# Residue replacements in a minibinder against a bacterial nucleotidyltransferase domain

A phenylalanine, set in a helix among charged side chains, distinguished the binding site on the target, a bacterial polymerase beta nucleotidyltransferase domain-containing protein. The binder was a helical miniprotein of 85 residues. All structures and binding effects described here, however plausible, were computed rather than measured.

Target sequence: MKNAKQKNSKIINKIKHVFLSHPEIKLVYLFGSQVNGKTGPISDIDFAFYADEEDKKKLYELKFVLMDKISRALKTDNIDIVILNLTESPELKYNIIKDGDLIYEKEPFKVIAEPKILNEYFDFYDILARYNLTKS

Starting binder sequence: SEKDEELKDEFLDLAMDMDEIYEELSKRRRRGEISPEEKRRLKRRFMSLFRKAKKIIKETPAEKRPLRERAAEKQYKKFEAAANQ

Here is the predicted structure of the unmutated complex.
Amino acid sequence: MKNAKQKNSKIINKIKHVFLSHPEIKLVYLFGSQVNGKTGPISDIDFAFYADEEDKKKLYELKFVLMDKISRALKTDNIDIVILNLTESPELKYNIIKDGDLIYEKEPFKVIAEPKILNEYFDFYDILARYNLTKS
Amino acid sequence: SEKDEELKDEFLDLAMDMDEIYEELSKRRRRGEISPEEKRRLKRRFMSLFRKAKKIIKETPAEKRPLRERAAEKQYKKFEAAANQ
């Protein structure tokens, strides 16, 4: 049975130069398609990024640049890129930080970003539970 | 150059709009709240933006086209897969 950490190390080594060349990237998570809950084609490996950037248009450009560079580095288009700053799903963000593998970080951004994601997620569930907003 | 930045800016505006349509389709489908008529309307809006994005790419310097072509194609395939469920 293959060691998932050994496979992840090989993937990380192939793409580390990509996120090091973009100093605005502060956190990188590796996660599987089951966490994403998406409806499109299934990707084997997904990456989530947190950037120290507030401009949505710059974040979209970053997303496309990362898709291109990582696809070329791994020689596959069967990947997906999530920018945590752009993602509006509290559940997806929570699942990424809970179940994903944090493979790169710069201090202090983990302690900046993850508590905000956790607070958003638990506020979301508290609202649903209090008002019974989920459908039966 | 300034023209290149304007073309990039216009492309990014189109890409953001296409992503909003994808997110709307995905959200409504998860809720079971999309009629066939609404799906066709979202598809027409998406394809209109996609055609505009392809025009901008043709006006883009050749060395910068491959990135934007791959980005637009990825958005199209993602939307197509979601729309065909």

In the starting model, binder Phe11, Leu12 and Ala15 from the first helix and Ala71 and Gln75 from the third surrounded target Phe64. Salt bridges joined binder Lys8, Asp9, Asp13 and Arg70 to neighboring target charges. Each candidate was built on, and compared with, the best design so far, termed the template.

## L12F

The L12F candidate showed a loss of predicted binding relative to the template. Binder Leu12 had rested against target Lys57, Glu61 and Phe64; phenylalanine exchanged Lys57 for Tyr60, and the binder shifted. Binder Asp19 gained a salt bridge to target Lys63 but lost its hydrogen bond to Tyr60, while the bridge from binder Asp9 to target Lys57 broke. The ring was probably too bulky for the original arrangement.

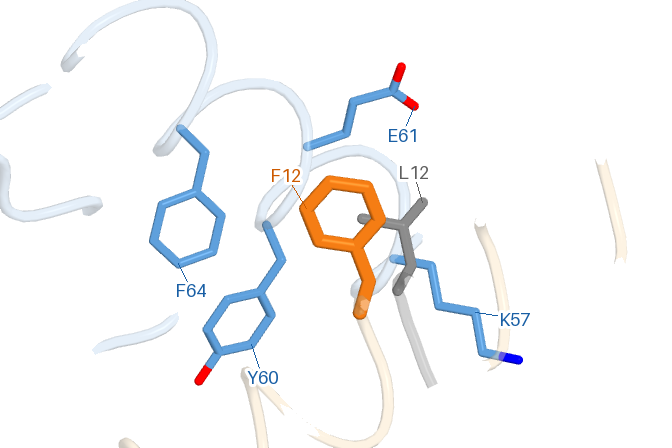
L12F beside target Lys57, Tyr60, Glu61 and Phe64, with the old side chain gray, the new one orange and target residues blue. Throughout, dashed lines are the polar contacts of just the one model drawn; the text goes by what most predictions agree on, which may be fewer bonds.

## F11Y and R70Y

Following F11Y and R70Y, the complex was predicted to be less stable. Binder Tyr11 still met target Phe64. In the third helix, Tyr70 lay against target Met67 and Asp77 but could not form arginine's salt bridge to Asp68. That loss was a plausible cause, although the hydroxyl added at position 11 may also have contributed.

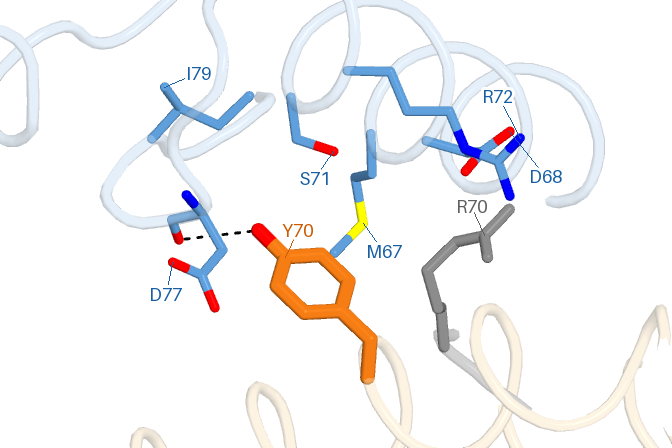
R70Y among target Met67, Asp68, Ser71, Arg72, Asp77 and Ile79.

## R70E and A81L

For R70E with A81L, the computed verdict on binding was strongly unfavorable. The binder could not be placed reliably, leaving only the old contacts to reason from. Glutamate at position 70 may have been repelled by target Asp68, and leucine may have crowded target Gly40 and Pro41, where binder Ala81 had rested.

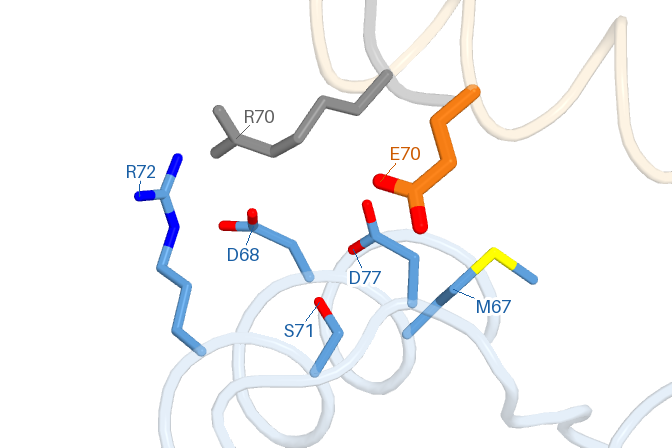
R70E with target Met67, Asp68, Ser71, Arg72 and Asp77.

## D9Y and A82T

Predicted binding of the D9Y and A82T candidate fell below that of the template. Binder Asp9 had paired with target Lys57, whereas the uncharged tyrosine only grazed Glu61. Binder Thr82 made no lasting contact, though alanine had scarcely reached target Thr39. The missing charge pair seemed the likelier cause, but binder Lys74 also lost its hydrogen bond to the target Asp77 backbone.

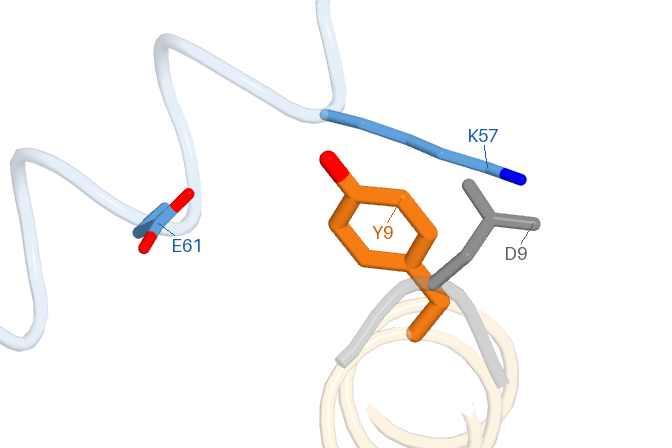
D9Y near target Lys57 and Glu61.

## K8E and L12Q

With K8E and L12Q, the modelled complex was far less stable. No dependable binding arrangement emerged. Binder Lys8 had formed a salt bridge with target Glu61, so glutamate would set like charges together, while Gln12 would bring a polar amide to the hydrophobic face of target Phe64. Either could have been responsible.

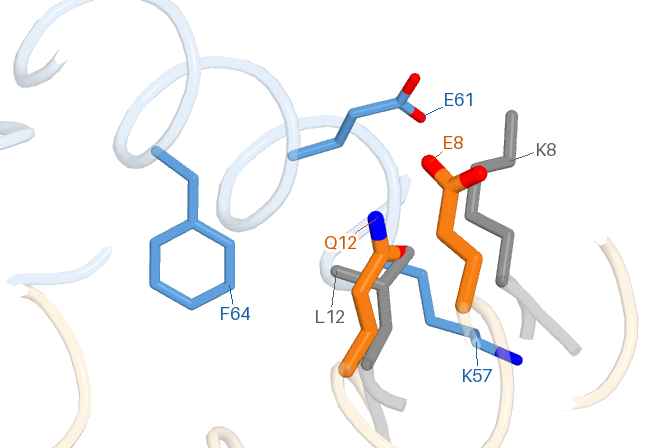
K8E and L12Q with target Lys57, Glu61 and Phe64.

## R29L and E33I

The predicted verdict on R29L with E33I was neutral, and the template was retained. Leucine gave up the hydrogen bond from binder Arg29 to target Thr39, while loop position 33 made no sustained contact as either residue. This peripheral hydrogen bond appeared dispensable.

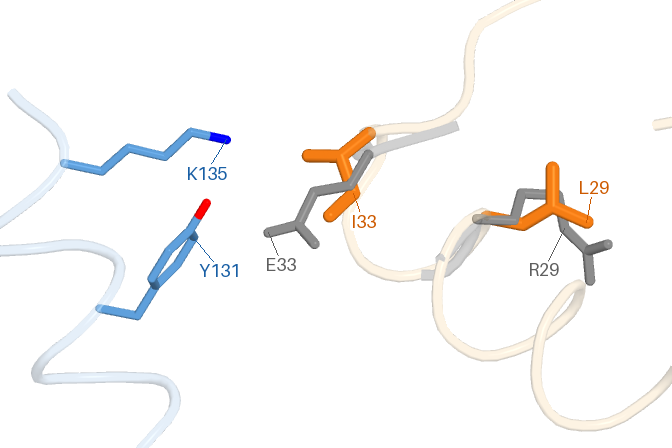
R29L and E33I near target Tyr131 and Lys135, with the old binder laid onto the new pose.

## K8F and L12F

For K8F with L12F, the result was a decline in predicted binding. Binder Phe8 touched target Lys57 and Glu61 without lysine's salt bridge. Binder Phe12 met target Lys56, Lys57 and Tyr60 but left Phe64, and binder Asp13 lost its bridge to Lys57. As with L12F alone, a ring at position 12 seemed to disturb the surrounding charge pairs.

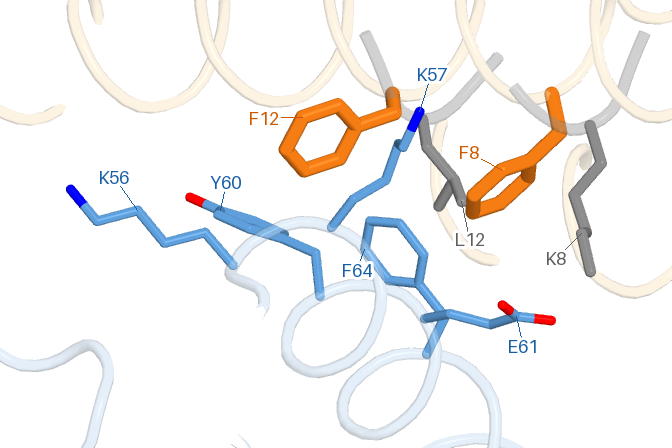
K8F and L12F beside target Lys56, Lys57, Tyr60, Glu61 and Phe64.

## D9N and F11L

After D9N and F11L, the complex was expected to be much less stable. Its geometry was too uncertain to assign contacts. Asparagine removed the binder charge that had paired with target Lys57, and leucine removed an aromatic partner of target Phe64. Both changes were chemically modest, and their effects could not be separated.

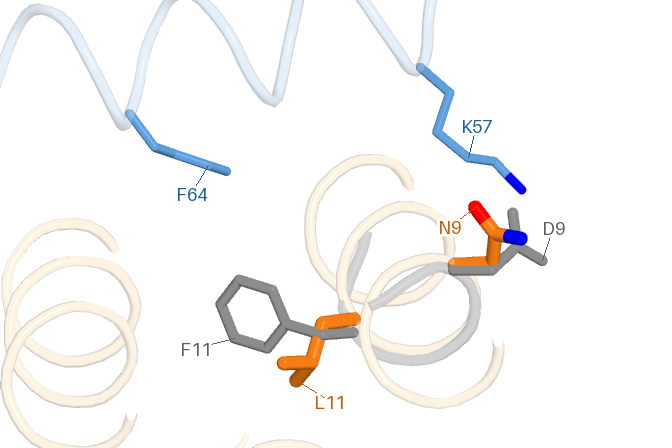
D9N and F11L near target Lys57 and Phe64, with the variant laid onto the earlier design's pose.

## L12Q and S26V

The computed assessment of L12Q with S26V was markedly unfavorable. The binder again found no well-defined position. Binder Ser26 had only brushed target Thr39, whereas Leu12 lay centrally, against Phe64. Both candidates containing Gln12 had fared similarly, suggesting a need for a hydrophobic side chain there, although neither tested it alone.

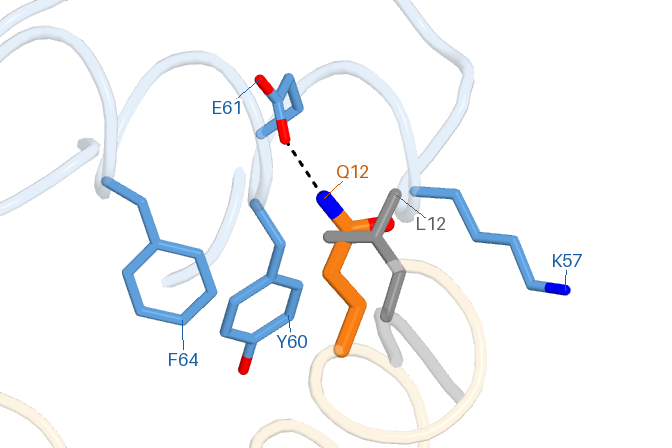
L12Q among target Lys57, Tyr60, Glu61 and Phe64.

## E20R and R68Y

The E20R and R68Y candidate gained in predicted binding and became the template. Neither position, in the first and third helices respectively, held a steady target contact before or after. The binder nevertheless shifted, bringing its Leu12 against target Tyr60 and its Arg70 against target Met67 and Ser71, while its Ala81 left target Pro41. The benefit was presumably indirect and could not be assigned to either replacement.

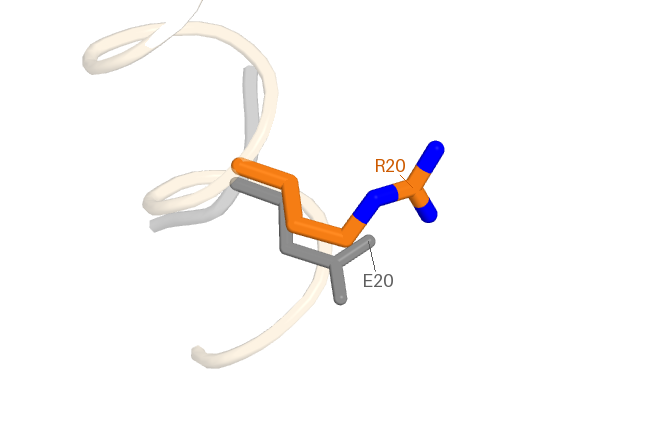
E20R, with no target residue close enough to be drawn.

## K8F and F11M

Following K8F and F11M, the predicted stability of the complex dropped sharply. Binder Phe8 reached target Phe64 but lacked the salt bridge to Glu61, and Met11 did not maintain the Phe64 contact of the ring it replaced. The binder moved, its Arg70 losing close contact with target Met67 and Asp68. Changes in the first helix thus appeared to unsettle the third.

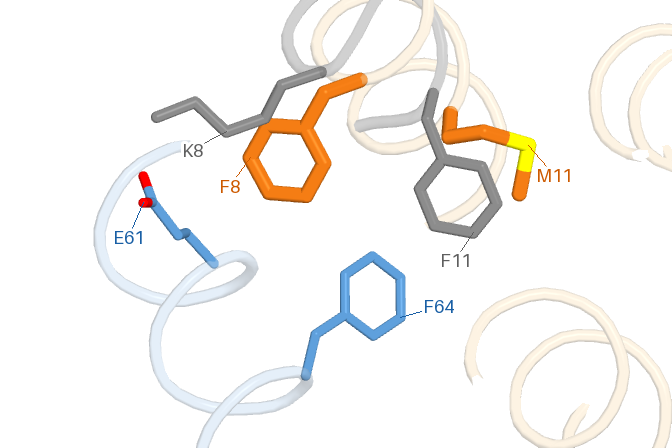
K8F and F11M beside target Glu61 and Phe64.

## K8F and A81Y

For K8F with A81Y, the modelled binding verdict was unfavorable. Binder Phe8 stayed against target Glu61 but could not pair with its charge. Position 81, late in the third helix, had no persistent target contact as alanine or tyrosine, leaving the salt bridge as the evident loss.

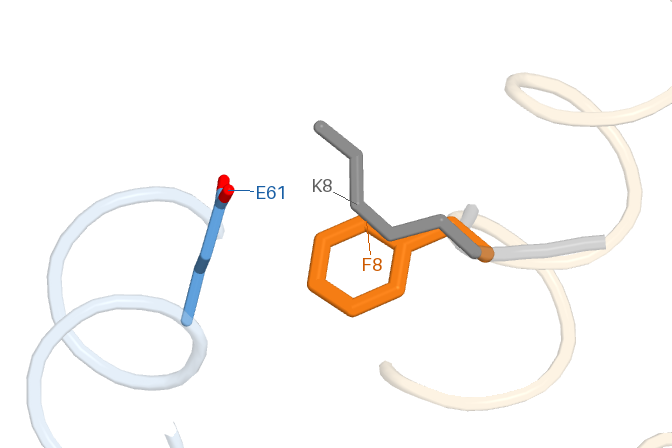
K8F next to target Glu61.

## A81Y

A81Y alone improved predicted binding and was carried into the template. The tyrosine had no steady target contact, so its effect was probably indirect: binder Leu67 now reached target Phe64, and binder Lys78 formed a salt bridge with target Asp80. Comparison with the preceding candidate implicated K8F in that loss.

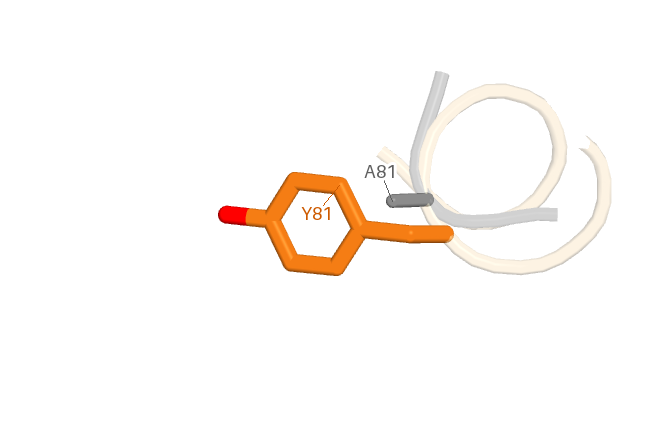
A81Y, with no target residue within drawing range.

## P66L and A71I

With P66L and A71I, the computed complex was considerably less stable. Binder Leu66 lost proline's slight contact with target Asp68, while Ile71 touched target Phe64 as alanine had. Binder Arg70 gained a hydrogen bond to target Ser71 but lost close contact with Met67 and Asp68. The branched isoleucine may have crowded the interface, or removing proline may have altered the third helix.

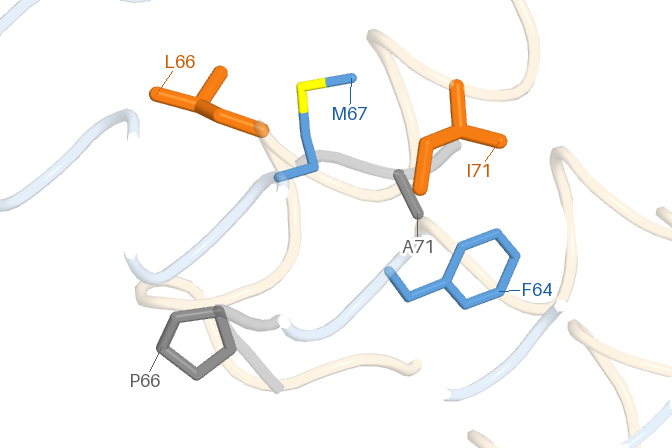
P66L and A71I near target Phe64 and Met67.

## L67Q and A71S

The predicted verdict on L67Q with A71S was favorable, and both replacements entered the template. Binder Gln67 kept target Phe64 and Asp68 but released Val65, and binder Ser71 remained against Phe64. Binder Lys8 and Tyr68 also reached that ring, and binder Arg70 met target Asp77, although binder Leu12 left target Lys57 and Tyr60. Closer enclosure of Phe64 may explain the gain, with serine small enough to permit it and glutamine suited to the polar edge by Asp68.

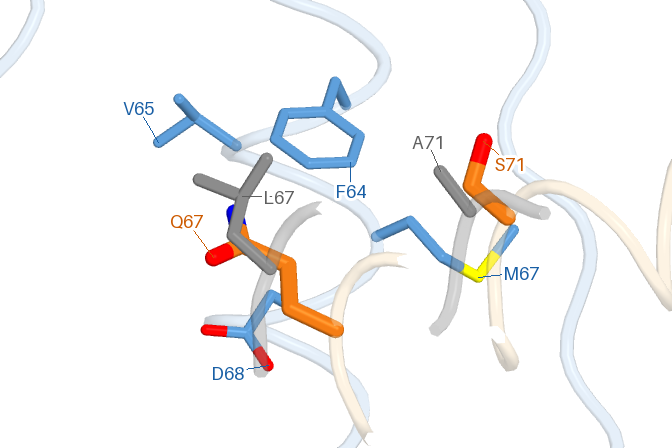
L67Q and A71S with target Phe64, Val65, Met67 and Asp68.

## K27R

The K27R candidate was about level with the template in predicted binding and was not adopted. In the first helix, arginine formed a salt bridge to target Glu88, where lysine had made no lasting contact, while binder Arg70 lost contact with target Asp77. An extra charge pair at the periphery evidently offered little net benefit.

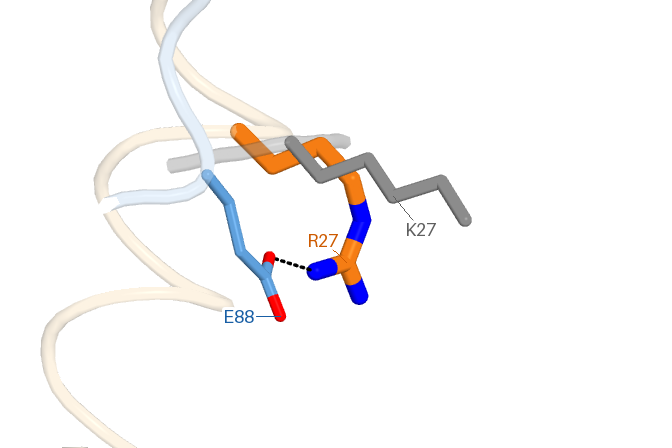
K27R beside target Glu88.

## K74M

Following K74M, the complex was predicted to be far less stable. Binder Lys74 had lain along target Met67 and donated a hydrogen bond to the backbone of Ile79, a strand residue. Methionine preserved only the Met67 contact. The binder shifted, separating its Phe11 from target Phe64 and breaking its Asp19 hydrogen bond to target Tyr60. The lysine probably helped hold this template in register.

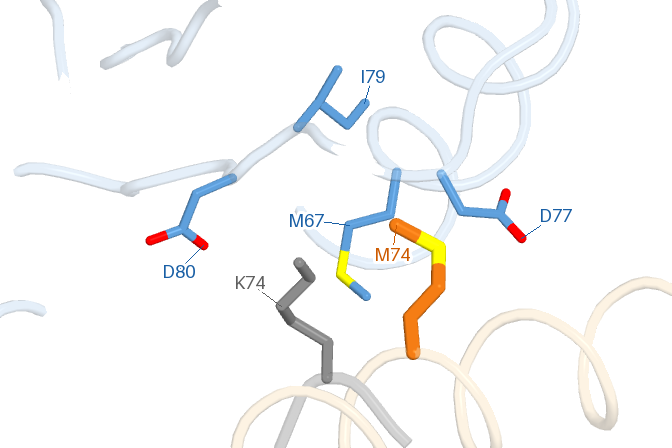
K74M among target Met67, Asp77, Ile79 and Asp80.

## E6A

For E6A, the computed binding verdict was neutral, and the template stood. Neither glutamate nor alanine at this early position in the first helix engaged the target steadily, consistent with the lack of effect.

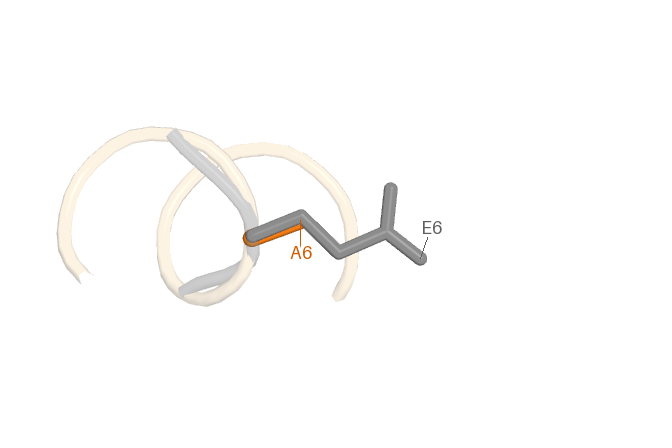
E6A, with no target residue near enough to be shown.

## K8F and K74M

The K8F and K74M candidate roughly matched the template in predicted binding and did not displace it. Binder Phe8 lay against target Glu61 and Phe64 without a salt bridge. Met74 again lacked the backbone hydrogen bond, but now touched target Ile42 and Asp80 as well as Met67, and binder Tyr81 also reached Ile42. K8F therefore offset the cost of K74M, perhaps by allowing nonpolar contacts to substitute for polar ones.

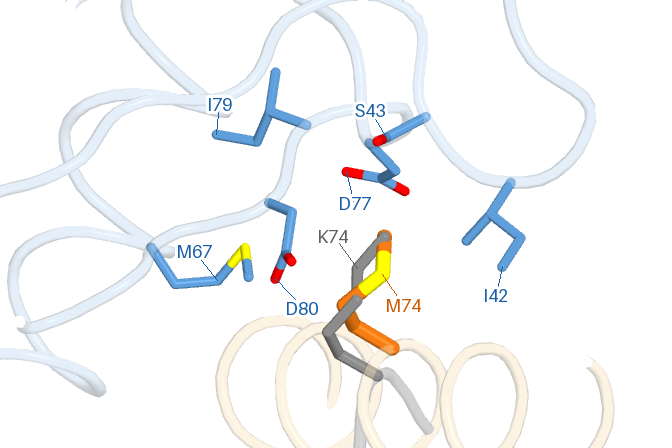
K74M with target Ile42, Ser43, Met67, Asp77, Ile79 and Asp80.

## The final design

The best design overall carried E20R, L67Q, R68Y, A71S and A81Y. Its predicted binding was far better than that of the starting design, and its interface was modelled with confidence.

Final binder sequence: SEKDEELKDEFLDLAMDMDRIYEELSKRRRRGEISPEEKRRLKRRFMSLFRKAKKIIKETPAEKRPQYERSAEKQYKKFEYAANQ

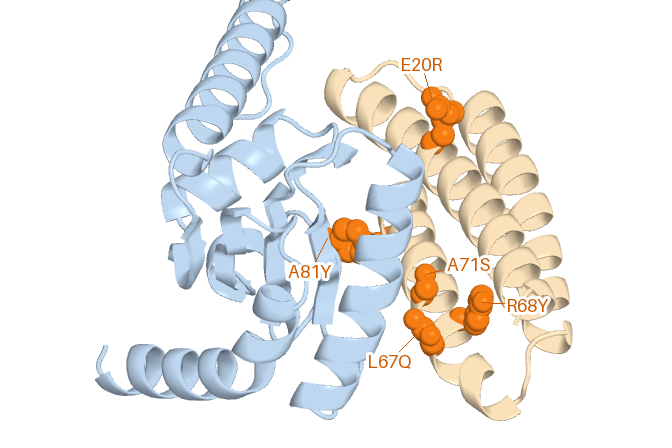
The whole final complex, with the target pale blue, the binder pale orange and side chains differing from the start shown as orange spheres.

## What the predictions favored

The predictions favored enclosing target Phe64 between two binder helices, with an aromatic Phe11, an aliphatic Leu12, a small residue at position 71, and Gln67 and Tyr68 alongside. Next to this center, binder Met16 covered target Lys56, Lys57 and Tyr60, and binder Asp19 hydrogen-bonded to Tyr60.

Around these contacts, the favored binder supplied complementary charges: Asp9 and Asp13 for target Lys57, Lys8 for Glu61, Arg70 for Asp68 and Asp77, and Lys78 for Asp80. Binder Lys74 donated a hydrogen bond to the target Ile79 backbone. Tyrosine was preferred to alanine at binder position 81, and in the final model it lay against target Gly40 and Pro41.

The predictions argued against phenylalanine at position 12 and against methionine at 74 unless accompanied by Phe8, which was otherwise found only in poorer candidates. On the weaker evidence of paired replacements, they also discouraged a polar residue at 12, replacing Phe11, a bulky residue at 71, and removing or reversing the charges at 9 and 70. Peripheral polar contacts to target Thr39 and Glu88 made little predicted difference.